The target was a spore coat protein from an unclassified Bacillus, possibly just one domain of it.

Target sequence: MVKRGETMDELNNKRNTCFGELLERMKDVKIPCCVYIKKGNLFNFPANHSYYDCVLTPVFKIMRVEKKSGCIELSPLIPIDIEGCPSDLSEHLFSLVETNDRFTFQLDCICGIIGLPPELVNQCLPPIEPKC

Starting nanobody binder, numbered sequentially along its chain: EVQLVESGGGLVQPGGSLRLSCAASGRTSSTYLMGWYRQAPGKGRELVAGIQTSDDRTGYADSVKGRFTISRDNAKNTLYLQMNSLRPEDTAVYYCAFFKFLRSSGTIEYYIYWGQGTLVTVSS

Folding the sequences together gives this model.
């Protein structure tokens, strides 16, 4: 028998396309996100910025979605309070600061997604020099 | 749901003053941050001033520091912006925004509610 299963490749693409289509739409409207990996764990990344060194953050900007290969490129965002100090995702969150860090993540590892308001990204208050 | 209504905009000469008000109604209990934004014609919406509800810490855009003062009256669920020494570049539609934070069952939710806007025109 020489028949190859294109159906199997199509089923894998359809599964990856479910999250891929959601993430592509979130990227297009610039919605920052948190991602949950297997067993419901919130993914955290040690992000760097000129004012912040190795800050664990669970929030990301979607840079690129590669649906056929099943990959996504993310950039971490550092949450800060109104005084410019690193914050957790709490009632003190004021701004999400963009970084230059990039990393690639497999779509198959994502079990869930939370979106945050895009208005939080790069709010210029307080001034760029944090007091912490 | 939160509903926000701005008032106090109008026409004023350079150097003049205005006080904007933002009356909030509905479920405001989870509001942790309040802010004033503005949008000039042909430009994006920018944050002007913010106030944190837990301790009343404030922040201001550099362009308005020393001229504008954000304040609130928690009993009336009202946010204010006192604008002094107004300049033509302050001409914009001003919006208030309330930020809510909700935590439940291992998830988090952030919401931003907007008013309809009030026009401020500064011209001679």
């Amino acid at each position: 028998m020489v028949k190859r299963g294109e159906t199997m490749d199509e089923l894998n693409n359809k599964r990856n396309t479910c999250f891929g289509e959601l993430l592509e739409r979130m990227k297009d409207v610039k919605i920052p996100c948190c991602v949950y990996i297997k067993k419901g764990n919130l993914f955290n990344f040690p992000a760097n910025h000129s004012y912040y060194d190795c800050v664990l953050t669970p929030v990301f900007k979607i840079m690129r979605v590669e649906k056929k290969s099943g990959c996504i490129e993310l950039s971490p965002l550092i949450p800060i309070d109104i005084e410019g100090c690193p914050s957790d995702l709490s009632e003190h969150l004021f701004s999400l600061v963009e970084t230059n860090d990039r990393f690639t993540f497999q779509l198959d590892c994502i079990c869930g997604i939370i979106g945050l308001p895009p208005e939080l990204v790069n709010q210029c208050l307080p001034p760029i020099e944090p007091k912490c | 749901e939160v509903q926000l209504v701005e008032s106090g905009g109008g026409l004023v000469q350079p150097g003049g003053s205005l006080r904007l008000s933002c009356a909030a109604s509905g479920r405001t209990s989870s509001t942790y941050l309040m802010g004033w934004y503005r949008q000039a014609p042909g430009k994006g919406r920018e944050l002007v001033a913010g106030i944190q509800t837990s301790d009343d810490r404030t922040g201001y855009a550099d362009s308005v520091k020393g001229r504008f003062t954000i304040s609130r009256d928690n009993a009336k669920n009202t946010l204010y912006l006192q604008m002094n020494s107004l300049r033509p570049e302050d001409t914009a539609v001003y919006y208030c925004a309330f930020f809510k934070f909700l935590r439940s069952s291992g998830t988090i939710e952030y919401y931003i509610y907007w008013g309809q806007g009030t026009l401020v025109t500064v011209s001679s």

All structures were models, and all binding outcomes were predicted from them rather than measured.

## Trial 1: positions 59 and 110

The binder received methionine in place of Gly59 (CDR2) and phenylalanine in place of Tyr110 (CDR3). The calculation favored the pair, which became the incumbent. Glycine had only grazed the target, whereas methionine lay against target Ile82 and Phe94. Phe110 gave up tyrosine's hydrogen bond to the target Ser90 backbone but stayed among Leu89, Ser90, Leu93, Leu116 and Pro117. Binder Asp62 also reached target Pro126. Added hydrophobic contact plausibly helped, though neither edit was tested alone.

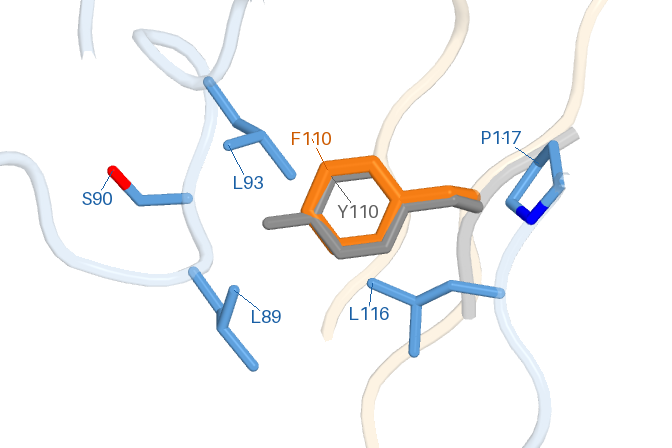
Phenylalanine in place of Tyr110 near target Leu89, Leu93 and Pro117, with the old side chain gray, the new one orange and target residues blue. Throughout, dashed lines are the polar contacts of just the one model drawn; a bond that most other predictions lack is treated as absent in the text.

## Trial 2: positions 31 and 99

Isoleucine in place of Thr31 (CDR1), with arginine in place of Phe99 (CDR3), was strongly disfavored. Thr31 had made no lasting contact, while Phe99 had rested on Leu120 in a target helix. The variant could not be placed reliably on the target, leaving no new contacts to explain the result.

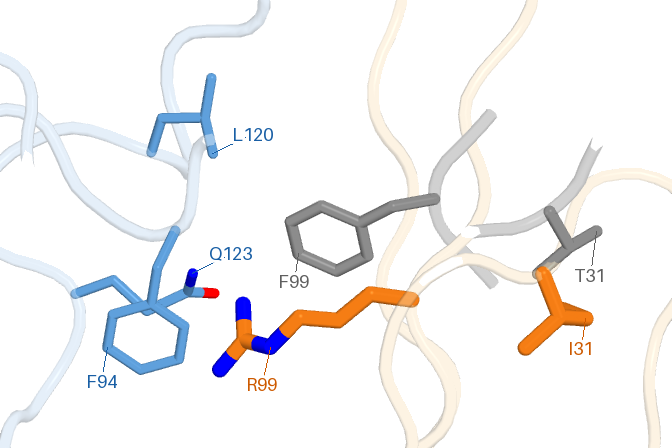
Arginine in place of Phe99 and isoleucine in place of Thr31, with target Phe94, Leu120 and Gln123.

## Trial 3: positions 52 and 112

Methionine in place of Gln52 (CDR2) and tyrosine in place of Ile112 (CDR3) were also heavily disfavored, and gave no trustworthy complex. Gln52 had hydrogen-bonded to the target Glu91 backbone, and Ile112 had fitted against target Pro117, Glu119 and Leu120. A large ring may have crowded the latter site.

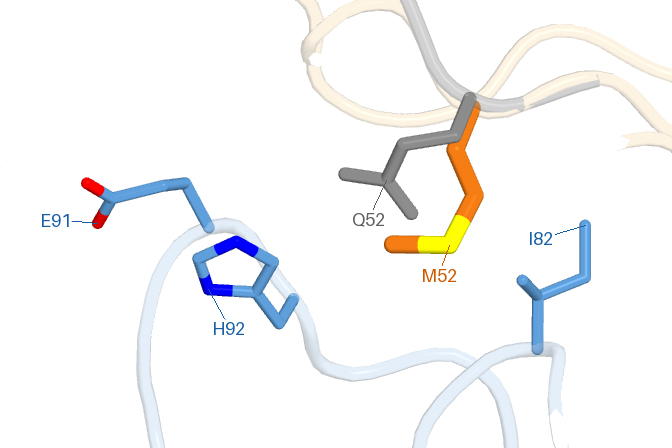
Methionine in place of Gln52, laid onto the incumbent's pose, near target Ile82, Glu91 and His92.

## Trial 4: positions 52, 99 and 107

This trial combined threonine in place of Gln52, arginine in place of Phe99 and isoleucine in place of Thr107 (CDR3). The calculation favored it, and all three edits were carried forward. Thr52 traded the Glu91 hydrogen bond for contact with target Ile82. Arg99 still lay along target Leu120 but added hydrogen bonds to Gln123 and the Phe94 backbone, as its long aliphatic stem and polar tip allow. Ile107, like threonine, only brushed target Ile114, and binder Asp62 left target Pro126. Arginine, disfavored in trial 2, was evidently acceptable in different company.

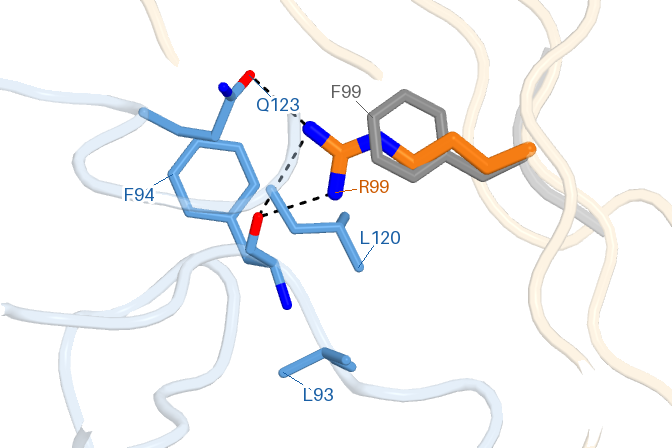
Arginine in place of Phe99, with target Leu93, Phe94, Leu120 and Gln123.

## Trial 5: positions 32 and 112

The calculation strongly disfavored phenylalanine in place of Tyr32 (CDR1) together with valine in place of Ile112. Tyr32 had leaned on target Glu91 and hydrogen-bonded to the Leu93 backbone, while Ile112 had covered target Pro117 and Leu120. No dependable model emerged, so the loss of a hydroxyl or of a methylene could have been responsible.

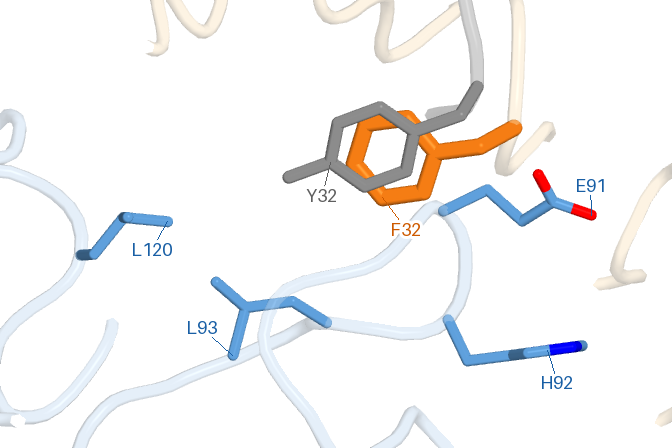
Phenylalanine in place of Tyr32, with target Glu91, His92, Leu93 and Leu120.

## Trial 6: positions 50 and 101

Arginine in place of Gly50 (CDR2) and serine in place of Phe101 (CDR3) were disfavored by a wide margin, and the binder's placement became uncertain. Gly50 had sat at the edge of target Ile82, perhaps with little room for arginine. Serine was probably too small to replace a ring that had spanned the target loop at Leu89, Ser90 and Glu91.

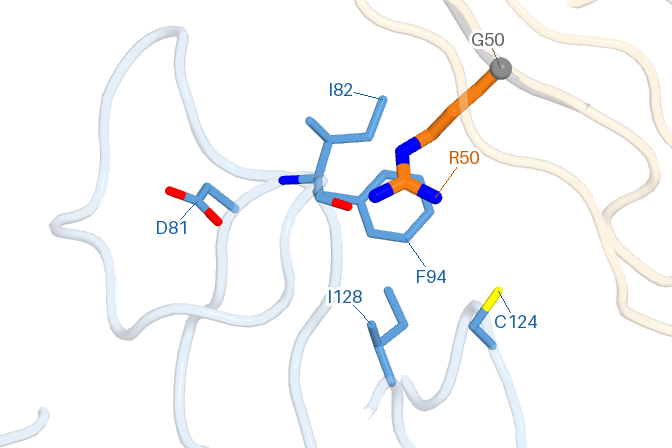
Arginine in place of Gly50, laid onto the incumbent's pose, near target Ile82, Phe94 and Cys124.

## Trial 7: positions 33 and 58

With tyrosine in place of Leu33 (CDR1) and proline in place of Thr58 (CDR2), the design was disfavored. Tyr33 kept leucine's contact with target Phe94 and added Ile82, and binder Arg99 also settled against Phe94. Pro58 lost only threonine's faint touch on Ile82. These contacts did not explain the decline, although proline may have strained the backbone or the new hydroxyl may have lacked a partner.

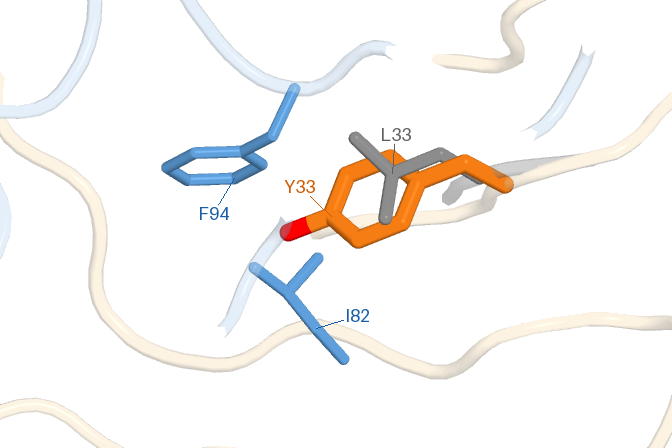
Tyrosine in place of Leu33, with target Ile82 and Phe94.

## Trial 8: positions 33, 107 and 111

Three edits came together: alanine in place of Leu33, leucine in place of Ile107 and alanine in place of Tyr111 (CDR3). They were strongly disfavored and yielded no convincing complex. Leu33 had pressed on target Phe94, whereas Ile107 and Tyr111 had merely skimmed target Ile114 and Pro117, respectively. Trimming two large side chains may have removed support from the interface or the binder's own loops.

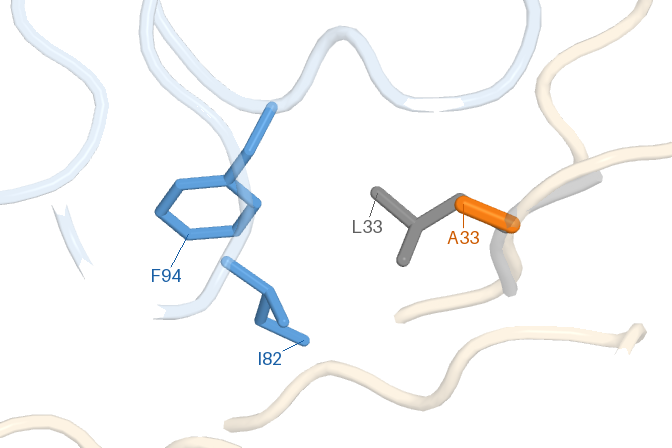
Alanine in place of Leu33, laid onto the incumbent's pose, with target Ile82 and Phe94.

## Trial 9: positions 31 and 53

Isoleucine in place of Thr31, now with valine in place of Thr53 (CDR2), was favored, and this design became the incumbent. Neither position held a persistent target contact before or after, so any benefit was presumably indirect. The incumbent now contained both edits from trial 2, showing how much an outcome could depend on the surrounding sequence.

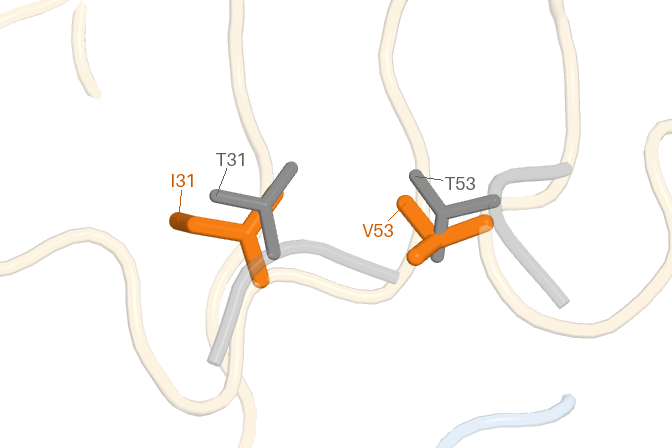
Isoleucine in place of Thr31 and valine in place of Thr53, with no target residue near enough to draw.

## Trial 10: positions 33, 106 and 111

The next edits were phenylalanine in place of Leu33, asparagine in place of Gly106 (CDR3) and tryptophan in place of Tyr111. The calculation favored the set, and it was retained. Leu33 by then only grazed target Ile82 and Phe94, but Phe33 sat firmly against Phe94, a natural partner for a nonpolar ring. Residue 106 regained a hydrogen bond to target Tyr36 that the starting design had made, using its backbone rather than the asparagine side chain. Trp111 remained marginal to target Pro117, and binder Arg99 gained a hydrogen bond to the target Leu93 backbone. No single edit could be credited.

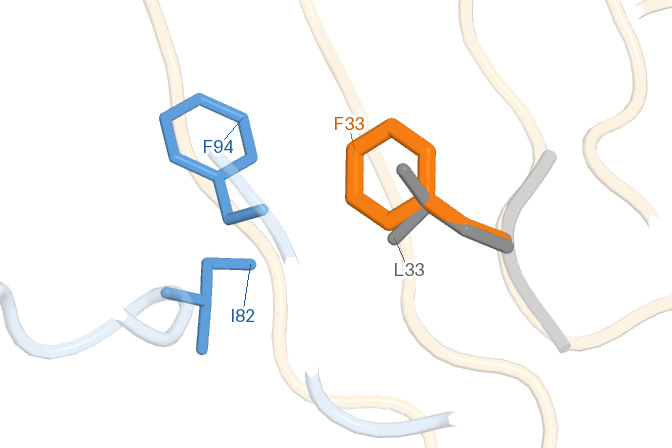
Phenylalanine in place of Leu33, with target Ile82 and Phe94.

## Trial 11: positions 57 and 103

Asparagine in place of both Arg57 (CDR2) and Arg103 (CDR3) was sharply disfavored. Arg57 had formed a salt bridge with target Glu83, while the shorter, neutral asparagine only brushed Ile82. Position 103 lost a slight contact with target Leu89. Farther away, binder Leu47 lost its backbone hydrogen bond with target Cys124, and both it and Met59 parted from target Pro126. Removing the charge pair may have loosened that whole flank.

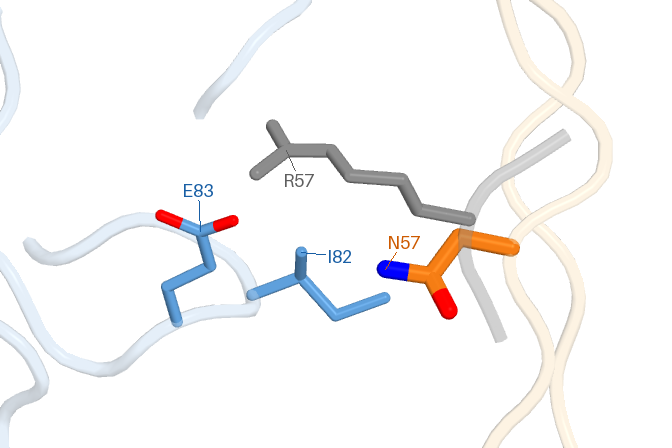
Asparagine in place of Arg57, with target Ile82 and Glu83.

## Trial 12: positions 32, 107 and 112

Tryptophan in place of Tyr32, tyrosine in place of Ile107 and histidine in place of Ile112 were strongly disfavored by the calculation, which found no reliable arrangement. Tryptophan lacked the hydroxyl of Tyr32, the likely partner of the target Leu93 backbone. The other rings replaced branched side chains that had fitted target Ile114 and the Pro117–Leu120 patch, so poor shape was another possible cause.

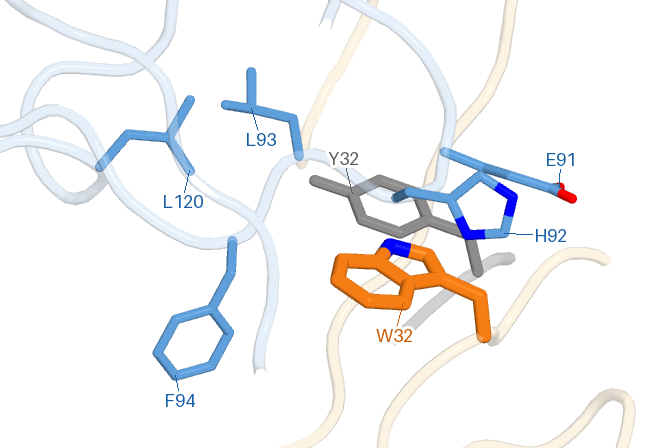
Tryptophan in place of Tyr32, with target Glu91, His92, Leu93 and Phe94.

## Trial 13: positions 101 and 112

Tyrosine in place of Phe101 and asparagine in place of Ile112 were disfavored. Tyr101 preserved the ring's contacts with target Leu89, Ser90 and Glu91 and added a hydrogen bond to the Leu89 backbone. Asn112 stayed on target Pro117 and hydrogen-bonded to Glu119, but both it and binder Phe110 lost target Leu120. The new polar bonds apparently did not repay the lost hydrophobic contact.

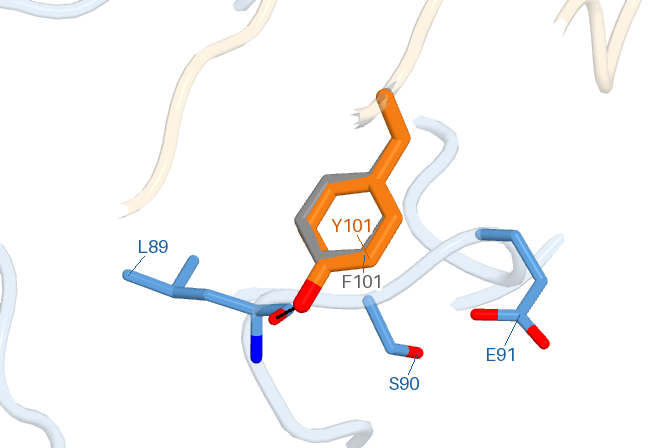
Tyrosine in place of Phe101, with target Leu89, Ser90 and Glu91.

## Trial 14: positions 58, 99 and 101

The binder took methionine in place of Thr58, valine in place of Arg99 and glutamine in place of Phe101. This combination was heavily disfavored, and its binding geometry was unresolved. Thr58 had scarcely met the target. Valine, however, could not reproduce arginine's hydrogen bonds to the target Leu93 and Phe94 backbone, and glutamine offered no ring to the target's Leu89–Glu91 loop. Either loss could have mattered.

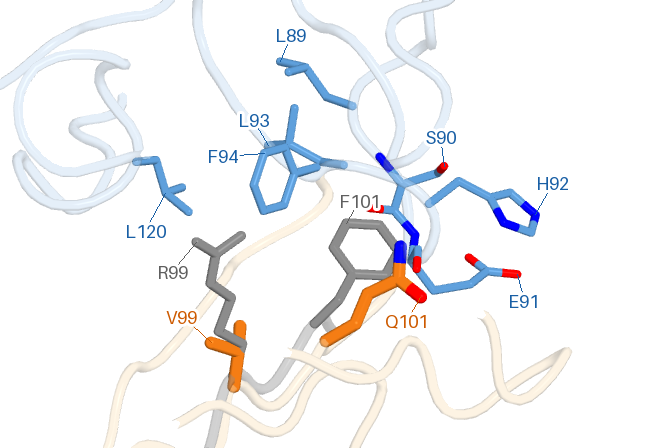
Valine in place of Arg99 and glutamine in place of Phe101, laid onto the incumbent's pose, with target Leu89 through Phe94 and Leu120.

## Trial 15: positions 57 and 110

Tyrosine in place of Arg57 and proline in place of Phe110 were strongly disfavored, again without a credible complex. Tyrosine could not form the salt bridge with target Glu83. Proline probably stiffened CDR3 while vacating the space that Phe110 had filled among target Leu89, Ser90, Leu93, Leu116, Pro117 and Leu120.

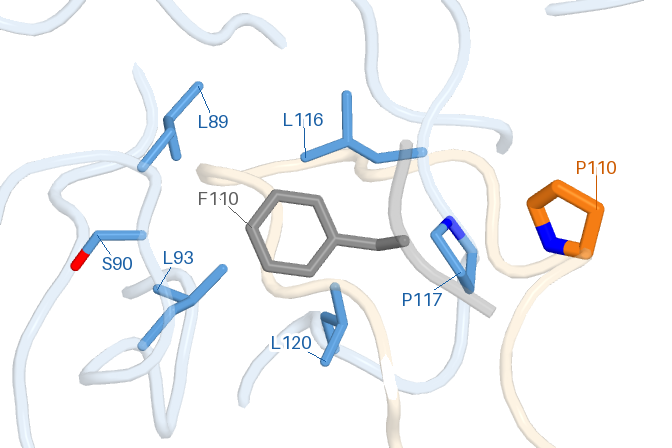
Proline in place of Phe110, laid onto the incumbent's pose, with target Leu89, Leu93, Leu116 and Leu120.

## What the predictions favored

The best design came from trial 10. The calculation favored it greatly over the start and modeled its interface with confidence. It carried Ile31, Phe33, Thr52, Val53, Met59, Arg99, Asn106, Ile107, Phe110 and Trp111.

Final sequence: EVQLVESGGGLVQPGGSLRLSCAASGRTSSIYFMGWYRQAPGKGRELVAGITVSDDRTMYADSVKGRFTISRDNAKNTLYLQMNSLRPEDTAVYYCAFRKFLRSSNIIEFWIYWGQGTLVTVSS

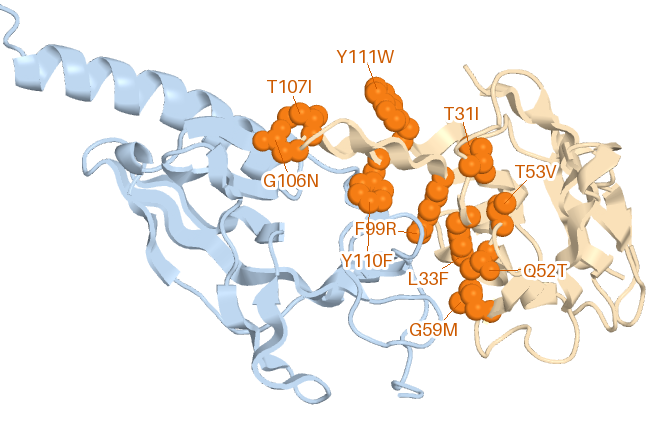
The final complex, with the target pale blue, the binder pale orange and side chains that differ from the start as orange spheres.

The predictions favored nonpolar cover for two target regions. Around target Ile82, Phe94, Leu125 and Pro126, the binder used phenylalanine at 33, methionine at 59, a compact threonine at 52 and framework Leu47. Across the surface from target Leu89 to Leu120, it used aromatic rings at 101 and 110 and isoleucines at 107, 108 and 112. Polar anchors completed the fit: binder Arg57 paired with target Glu83, while binder Tyr32 and Arg99 hydrogen-bonded to the target backbone at Leu93 and Phe94.

Every variant that replaced binder Tyr32, Arg57, Phe101 or Ile112 was disfavored, as were those with proline at 58 or 110, alanine at 33 or arginine at 50. Because edits always came in groups, these were cautions rather than isolated effects. Overall, the predictions favored keeping the anchors and filling hydrophobic gaps, and disfavored trading contact with target Leu120 for extra hydrogen bonds.